# Changing a nanobody against a T9SS type A sorting domain-containing protein

The target was a T9SS type A sorting domain-containing protein from Lewinellaceae, possibly just one domain of it.

Target sequence: MKTSLFTLCLLFCLFSTNAAANTPVEDPQEPLIVRSYLVTDGLEITLANLEKTRTTLKLENLDQEKVVYSDIVRNHNGYSYNLNLNKLPKGRYLLSVTKNNTVRQQVILIADHGVMCSEWK

Starting nanobody, numbered sequentially like the target: QVQLVESGGGSVQAGGSLRLSCAASGRTISGYSTAWFRQAPGKERENVAVILKGSGSTYYAESVKGRFTISRDNAKNTVYLQMNSLKPEDTAVYYCAARNKSKGSFTTDGEYDYWGQGTQVTVSS

Backbone model:
Amino acid sequence: MKTSLFTLCLLFCLFSTNAAANTPVEDPQEPLIVRSYLVTDGLEITLANLEKTRTTLKLENLDQEKVVYSDIVRNHNGYSYNLNLNKLPKGRYLLSVTKNNTVRQQVILIADHGVMCSEWK
Amino acid sequence: QVQLVESGGGSVQAGGSLRLSCAASGRTISGYSTAWFRQAPGKERENVAVILKGSGSTYYAESVKGRFTISRDNAKNTVYLQMNSLKPEDTAVYYCAARNKSKGSFTTDGEYDYWGQGTQVTVSS
Repeated sequence: MKTSLFTLCLLFCLFSTNAAANTPVEDPQEPLIVRSYLVTDGLEITLANLEKTRTTLKLENLDQEKVVYSDIVRNHNGYSYNLNLNKLPKGRYLLSVTKNNTVRQQVILIADHGVMCSEWK
Repeated sequence: QVQLVESGGGSVQAGGSLRLSCAASGRTISGYSTAWFRQAPGKERENVAVILKGSGSTYYAESVKGRFTISRDNAKNTVYLQMNSLKPEDTAVYYCAARNKSKGSFTTDGEYDYWGQGTQVTVSS
């Protein structure tokens, strides 16, 4: 019988001293899909499942703490970029994609021997 | 300029299959992101499937996932749409389109500069 468990959950919520504040609920129904591929002309970035929601892409040079590229996507479900990395200084870069409360990030290293990408977090 | 010609349309019973071809000329299709769009009578044109120029990553509209497969044969300079488990709702004119811009929506028809003339697909119940 699981009825008492539900009652206990309600009582614990009632004893909270925060003014009806709850832990923010992440929406698992808004999966932001981000992918990147090294291609001949640079980095191909694919954004999917945007649900026509305003989505921000940002590339930041971590060593200089400077945003070197940014864009806002509105009213699309799928969006792609082909970023030319050849004119960027060598160093560490942070690629960020923000949709609502979801932020996905990837570190990109531009070095003499090529470009390396971390996993998306 | 790339020129696109669709073929492979026709009539088929519900549950059947068709394979559409989009033959490109004038330019190598691998330099373009290519998409299939469809337009049923009285409806707006909608994206069906996309294959990206660089990675070859694919995208499908929710209504066709698991039933349709887009592919690219660079040696034949051709993009295909394999359509399985066809439904009467799939009845439309199907268009092949291509783009080579450095950014943009890959699902929006206005983002595509090069279009074929279309091929009719009719699915009877």

Every structure and binding effect described here was predicted by computation rather than measured.

## Step 1: glycine 104 to asparagine

The binder's Gly104, in CDR3, made a backbone-to-backbone hydrogen bond with target Ser80. With asparagine there, predicted affinity fell sharply, and the starting design remained the template, the best design so far. No reliable pose emerged. Glycine has no side chain, and one may be hard to accommodate so close to the target's strand.

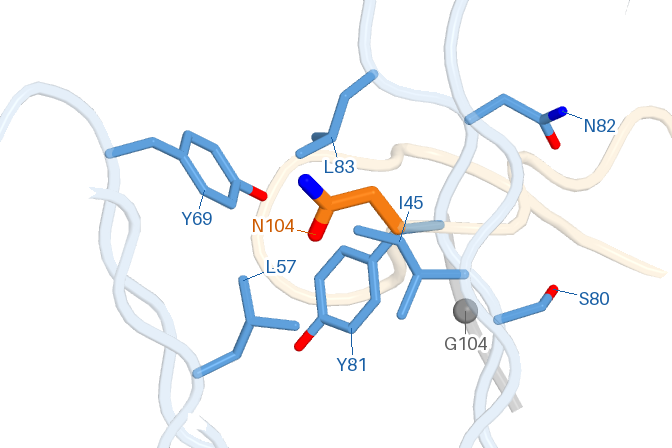
Glycine 104 to asparagine, overlaid on the template pose near target Ser80 and Tyr81, with old side chains gray, new ones orange and target residues blue. Here and below, any dashes link polar atoms that lie close in one sampled model; a bond that most other predictions lack is treated as absent in the text.

## Step 2: glycine 54 to alanine, serine 57 to alanine, arginine 99 to tyrosine

In CDR2, Gly54 hydrogen-bonded through its backbone to target Glu44, and Ser57 grazed target Tyr37. In CDR3, Arg99 grazed target Ser80. Predicted binding improved, and all three changes entered the template.

Ala54 kept the backbone bond and packed against target Val39, Ala57 packed against Tyr37, and Tyr99 hydrogen-bonded to Ser80. The binder's Lys103 gained contact with target Tyr79, while its Phe106 lost target Thr46. Small methyl groups plausibly suit the nonpolar surfaces of Val39 and Tyr37, though no single change could be credited.

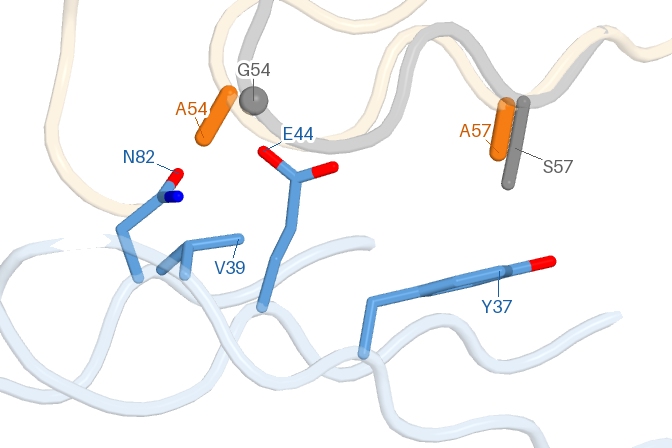
Glycine 54 and serine 57 to alanine, with target Tyr37, Val39 and Glu44.

## Step 3: alanine 54 to tyrosine, tyrosine 59 to glutamine, phenylalanine 106 to serine

Ala54 touched target Val39 and Glu44, Tyr59 in CDR2 hydrogen-bonded to target Arg35 and Thr46, and Phe106 lay against target Gly78, Tyr79 and Ser80. The combination was predicted to reduce affinity greatly and was discarded. It gave no dependable pose. Removing two contacting rings, or crowding position 54, could have been responsible.

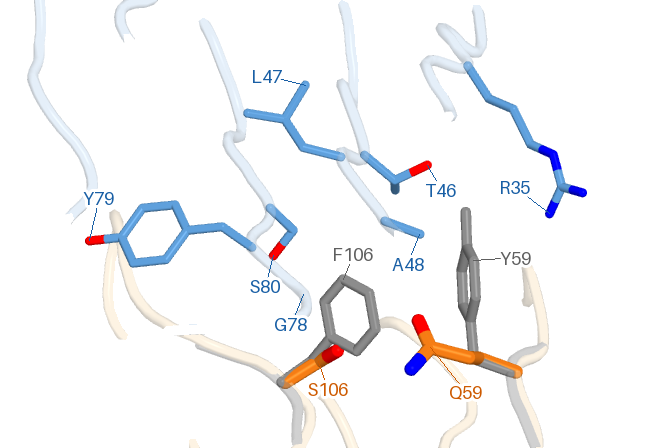
Tyrosine 59 to glutamine and phenylalanine 106 to serine, overlaid on the template pose near target Arg35, Thr46 and Tyr79.

## Step 4: alanine 54 to glycine, lysine 103 to glutamine

Ala54 rested on target Val39, while Lys103 formed a salt bridge with target Asp71 and packed against target Tyr79 and Tyr81. With these changes, modelled affinity fell, so the template stayed.

Gly54 only brushed target Glu44. Gln103 hydrogen-bonded to target Tyr69 and Tyr79 and still touched Tyr81, and the binder's residues 59, 106 and 107 gained contacts. These gains apparently could not replace the lost charge pair and methyl packing.

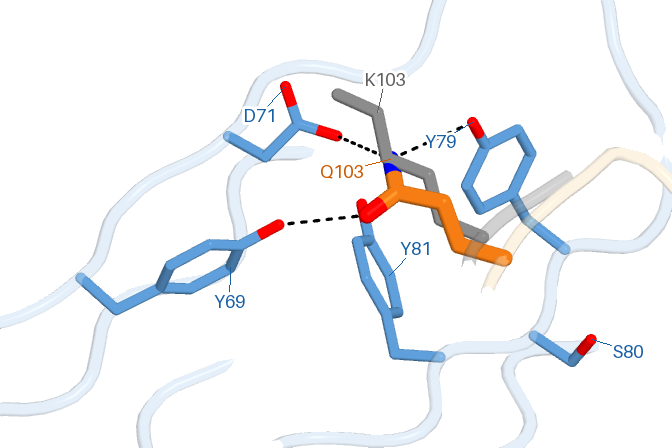
Lysine 103 to glutamine, with target Tyr69, Asp71, Tyr79 and Tyr81.

## Step 5: tyrosine 59 to lysine, serine 102 to leucine, glycine 104 to tyrosine

Tyr59 bonded to target Arg35 and Thr46, while the backbones of Ser102 and Gly104 paired with target Asn82 and Ser80. Predicted binding was much weaker than the template's, and nothing was kept. The pose was unresolved. Bulk at 104 was a likely problem, and lysine near Arg35 may have added repulsion.

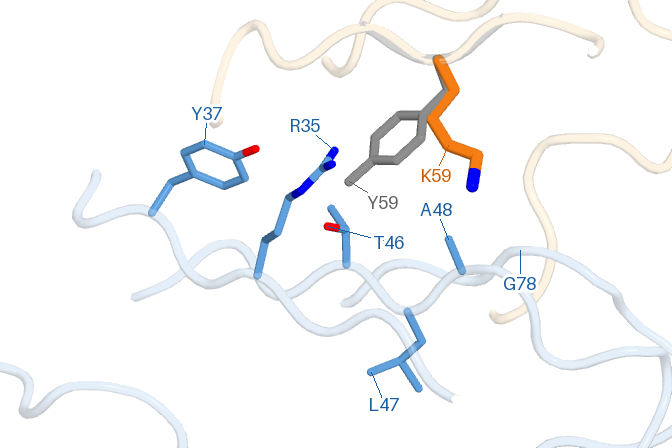
Tyrosine 59 to lysine, overlaid on the template pose near target Arg35 and Thr46.

## Step 6: tyrosine 99 to arginine, phenylalanine 106 to isoleucine

Tyr99 hydrogen-bonded to target Ser80, and Phe106 covered target residues 78 to 80. This pair was affinity-reducing in the prediction and was dropped.

Arg99 also bonded to Ser80, and Ile106 covered the same residues while adding a backbone bond to target Gly78. The contacts therefore did not explain the decline.

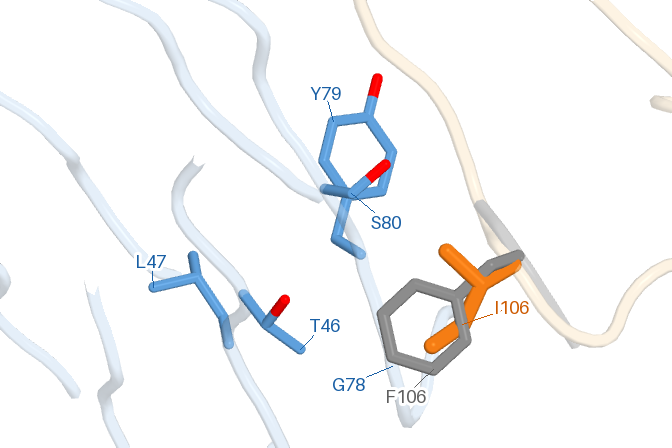
Phenylalanine 106 to isoleucine, with target Gly78, Tyr79 and Ser80.

## Step 7: alanine 54 to glycine, tyrosine 99 to arginine, lysine 103 to glutamine

The binder's Ala54, Tyr99 and Lys103 engaged target Val39, Ser80 and Asp71, respectively. When all three were replaced, computed affinity dropped steeply, leaving the template in place. No credible pose was found. Only Arg99 distinguished this variant from the milder loss in step 4, suggesting that tyrosine was preferable there, at least in this background.

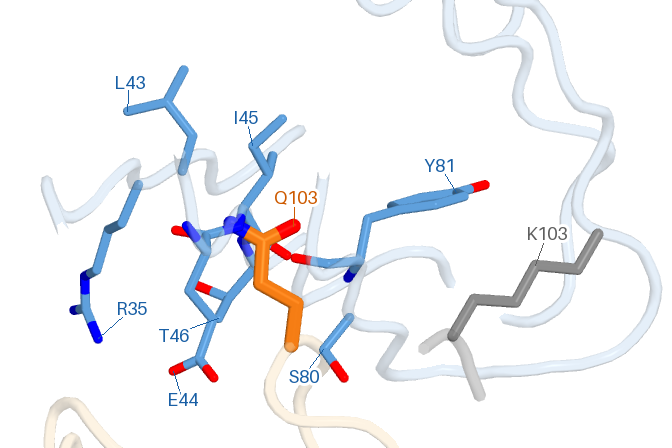
Lysine 103 to glutamine, overlaid on the template pose near target Ser80 and Tyr81.

## Step 8: alanine 54 to lysine, tyrosine 59 to asparagine, lysine 103 to valine

Ala54 touched target Val39, Tyr59 touched target Arg35 and Thr46, and Lys103 paired with target Asp71. The prediction was for greatly weakened binding, and the variant was set aside.

The binder adopted a different pose. Asn59 now met target Tyr69, Tyr79 and Tyr81, while Lys54 grazed target Lys87 and Val103 grazed target residues 68 to 70. Losing anchors in both loops probably undid the original arrangement.

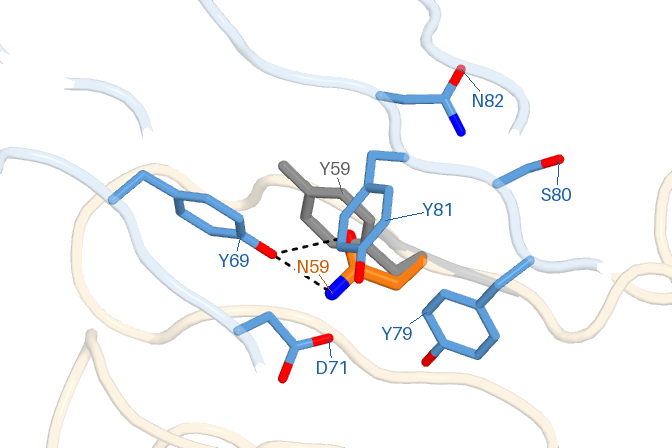
Tyrosine 59 to asparagine, with the old binder overlaid on the new pose near target Tyr69, Tyr79 and Tyr81.

## Step 9: leucine 52 to glutamate, serine 55 to glutamine

In CDR2, Leu52 packed against target Glu44 and Thr46. Ser55 touched target Tyr37 and bonded to Glu44 through both backbone and side chain. The pair was strongly affinity-reducing in the model and was not adopted. No trustworthy pose remained. Glu52 may have repelled Glu44, and glutamine may have been too long to reproduce serine's bond.

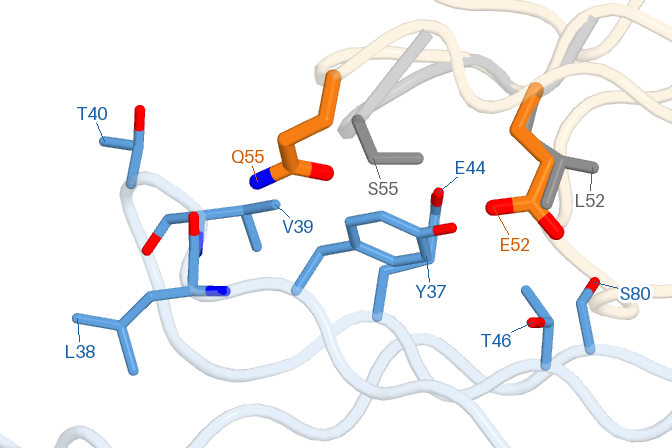
Leucine 52 to glutamate and serine 55 to glutamine, overlaid on the template pose near target Tyr37, Glu44 and Thr46.

## Step 10: serine 33 to asparagine

Ser33, in CDR1, had no consistent contact with the target. With asparagine in its place, predicted affinity rose, and Asn33 joined the template.

Asn33 only skimmed target Ser80, and the binder's Tyr99 lost its bond to that residue. The gain belonged to this one change, but the contacts did not account for it.

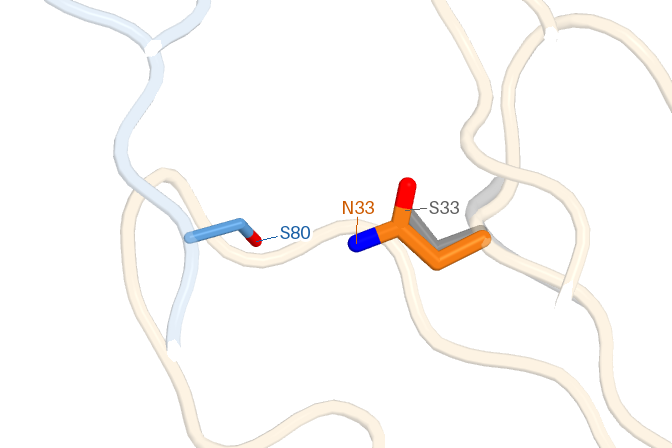
Serine 33 to asparagine, with target Ser80.

## Step 11: tyrosine 59 to phenylalanine, glycine 104 to aspartate, phenylalanine 106 to isoleucine

In this template Tyr59 had no lasting target contact. Gly104 paired with target Ser80, and Phe106 covered target residues 78 to 80, with a backbone bond to Gly78. Modelled binding weakened severely, so the template stood. The variant could not be placed reliably. Asp104 was a natural suspect, since similarly sized asparagine had been damaging on its own.

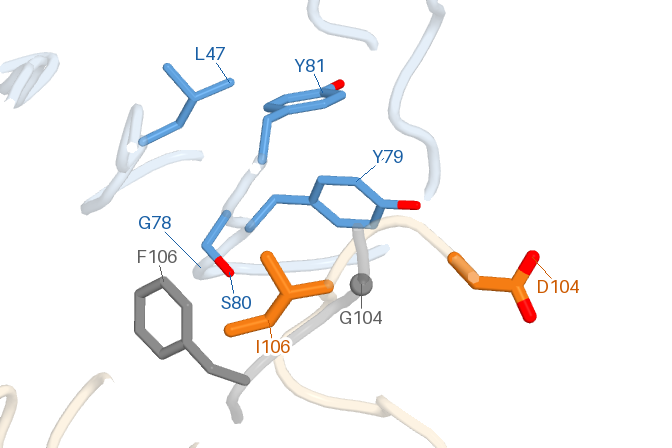
Glycine 104 to aspartate and phenylalanine 106 to isoleucine, overlaid on the template pose near target Gly78 to Tyr81.

## Step 12: tyrosine 59 to isoleucine, serine 102 to asparagine, glycine 104 to leucine

Tyr59 lacked a regular partner, while Ser102 and Gly104 made backbone bonds to target Asn82 and Ser80. This set was predicted to cut affinity heavily and was discarded.

Both backbone bonds survived, Asn102 packed against Asn82, and Ile59 touched target Thr46. However, the binder's Leu52 traded Thr46 for Ser80, its Phe106 reached Thr46, and its Lys103 lost packing against target Asp71. Accommodating Leu104 may have shifted the neighboring residues.

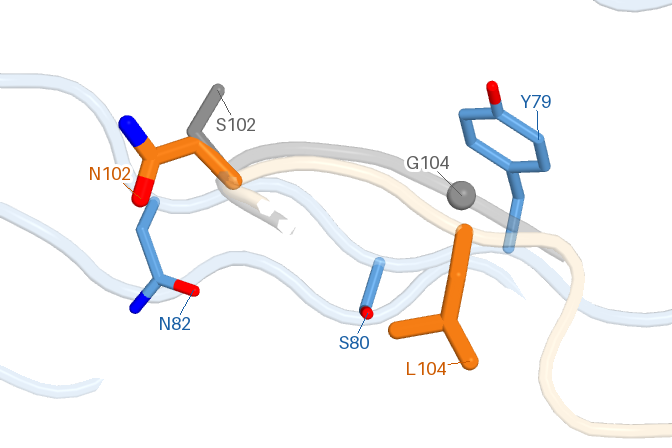
Serine 102 to asparagine and glycine 104 to leucine, with target Tyr79, Ser80 and Asn82.

## Step 13: serine 55 to asparagine, tyrosine 59 to glycine, glycine 104 to tyrosine

Ser55 engaged target Tyr37 and Glu44, Tyr59 had no stable contact, and Gly104 paired with target Ser80. After these changes, predicted affinity fell a long way, and none was retained. No convincing pose appeared. Crowding at 104 or disturbed bonding to Glu44 could explain this.

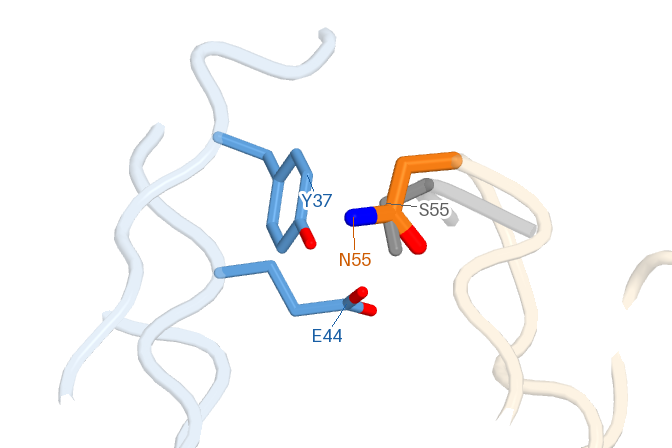
Serine 55 to asparagine, overlaid on the template pose near target Tyr37 and Glu44.

## Step 14: alanine 54 to glycine, alanine 57 to serine, lysine 103 to histidine

The two alanines packed against target Val39 and Tyr37, and Lys103 bridged to target Asp71. Computed binding was weaker than the template's, which was kept.

Gly54 and Ser57 only brushed target Glu44 and Tyr37. His103 bonded to target Tyr79 and touched Tyr81 but, being shorter and usually neutral, made no salt bridge. As in step 4, lost packing and a lost charge pair were plausible, inseparable causes.

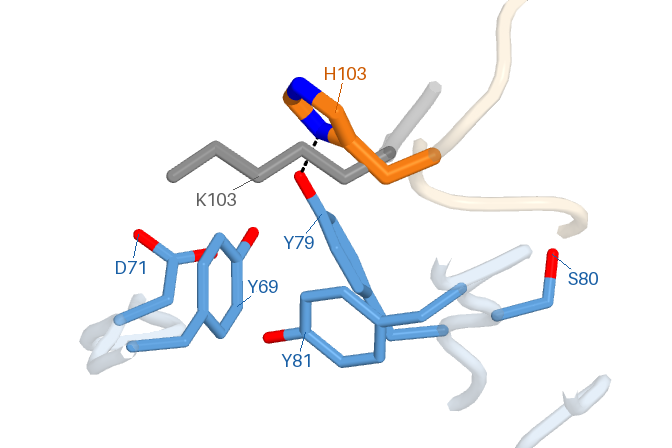
Lysine 103 to histidine, with target Asp71, Tyr79 and Tyr81.

## Step 15: threonine 107 to tyrosine, threonine 108 to aspartate

In CDR3, Thr107 grazed target Asn77 and Gly78, while Thr108 packed against and hydrogen-bonded to target His76. The pair was predicted to enhance affinity and became part of the template.

Tyr107 packed against Asn77 and Gly78, and Asp108 kept a bond to His76, although the binder's Ser105 lost its bond to the Gly78 backbone. The broad ring probably covered this exposed turn better than threonine had.

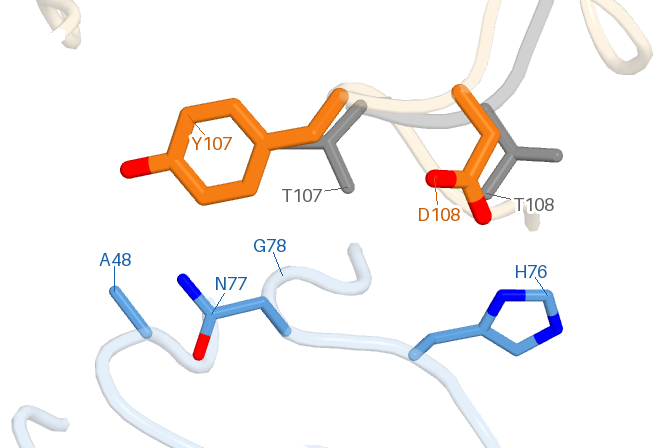
Threonine 107 to tyrosine and threonine 108 to aspartate, with target His76, Asn77 and Gly78.

## Step 16: aspartate 108 to serine

Asp108 hydrogen-bonded to target His76. With serine there, predicted affinity held roughly steady, and the template kept aspartate.

Ser108 only skimmed His76, while the binder's Ser105 regained its bond to target Gly78, perhaps in compensation. Aspartate thus seemed dispensable, which pointed toward Tyr107 as the likelier source of the previous gain.

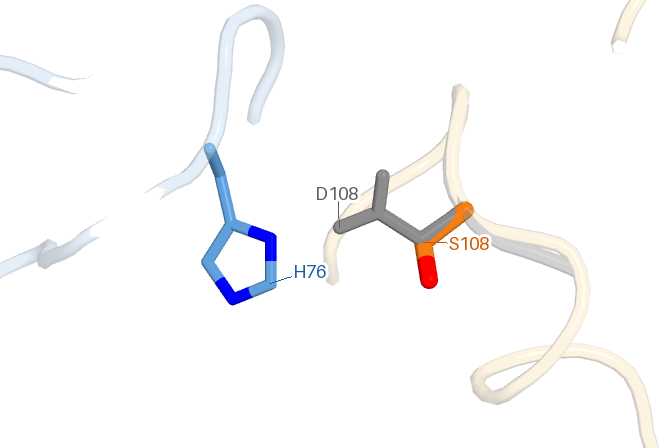
Aspartate 108 to serine, with the old binder overlaid on the new pose near target His76.

## Step 17: lysine 53 to glutamine, tyrosine 59 to threonine, serine 105 to asparagine

Lys53 in CDR2 grazed target Glu44 and Asn82. Tyr59 now bonded to target Thr46 and packed against it and Ala48, while Ser105 touched target His76 and Tyr79. Predicted binding weakened greatly, and the template was unchanged.

Gln53 made the same faint contacts, and Thr59 made no lasting ones. Asn105 added bonds to target His76 and Asn77, but the binder's Asp108 lost its bond to His76. Its Phe106 reached target Thr46. Losing the tyrosine ring, or the positive charge near Glu44, may have outweighed these additions.

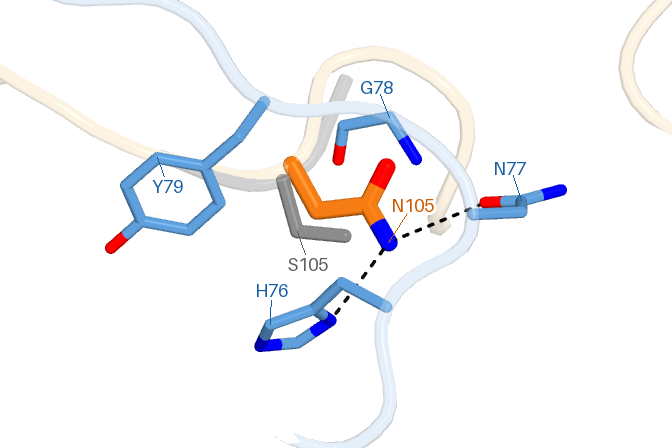
Serine 105 to asparagine, with target His76, Asn77 and Tyr79.

## Step 18: serine 55 to asparagine, serine 102 to histidine, glycine 104 to valine

Ser55 bonded to target Glu44, while Ser102 and Gly104 paired with target Asn82 and Ser80. The combination was strongly affinity-reducing in the prediction and was dropped.

Asn55 still touched target Tyr37 but lost both bonds to Glu44. His102 and Val104 kept their backbone bonds, and His102 added another bond to Asn82. The binder's Asn33 and Tyr99 gained hydrogen bonds, but its Ala54 slid from target Val39 to Tyr37, Lys103 lost packing on target Asp71, and Asp108 released target His76. The larger side chains seemed to have unsettled both loops.

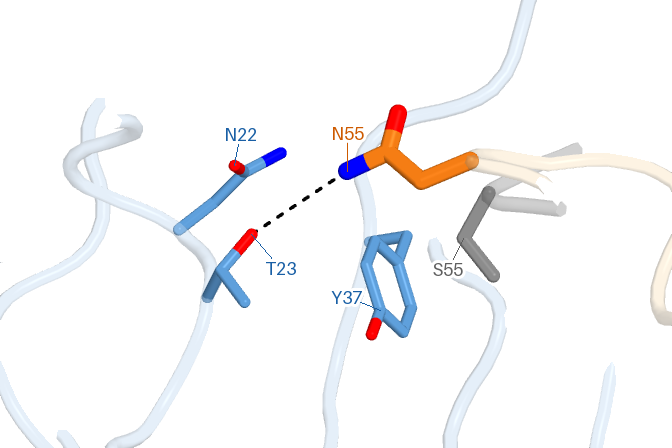
Serine 55 to asparagine, with the old binder overlaid on the new pose near target Tyr37.

## The resulting design

The best design was the template from step 15, carrying Asn33, Ala54, Ala57, Tyr99, Tyr107 and Asp108. It was predicted to bind far better than the start, with a confidently modelled interface.

Final sequence: QVQLVESGGGSVQAGGSLRLSCAASGRTISGYNTAWFRQAPGKERENVAVILKASGATYYAESVKGRFTISRDNAKNTVYLQMNSLKPEDTAVYYCAAYNKSKGSFYDDGEYDYWGQGTQVTVSS

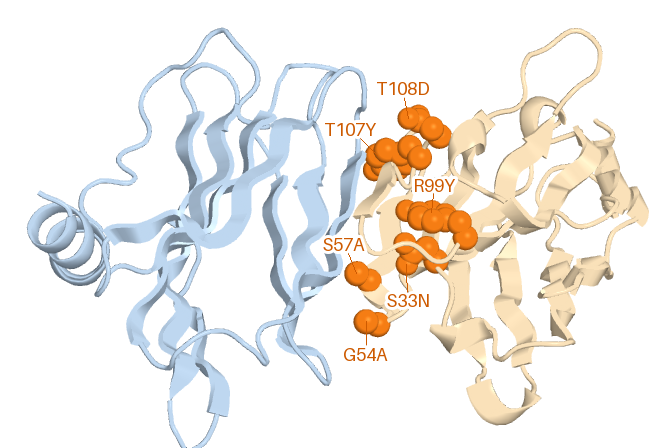
The whole final complex, with the target pale blue, the binder pale orange and side chains that differ from the start as orange spheres.

## What this target wanted from a binder

The predictions favored a CDR3 lying along the target's strand, with the backbones of Ser102 and Gly104 bonded to target Asn82 and Ser80. Around that pairing, they favored a long, positive side chain at 103 for target Asp71, Tyr79 and Tyr81, a small serine at 105, and aromatic rings at 106 and 107 over target residues 77 to 80. Position 108 accepted aspartate or serine.

In CDR2, they favored nonpolar Leu52 beside target Glu44 and Thr46, Ser55 bonding to Glu44, alanines at 54 and 57 against target Val39 and Tyr37, and Tyr59 near target Thr46. Asn33 and probably Tyr99 helped for reasons the contacts left unclear. Most of these preferences came from grouped changes and remained tentative.

The clearest thing to avoid was a side chain at 104, since every variant with one had far weaker predicted binding. Variants that enlarged Ser55, replaced Tyr59 or removed the charge at 103 also fared poorly, even when they formed new hydrogen bonds.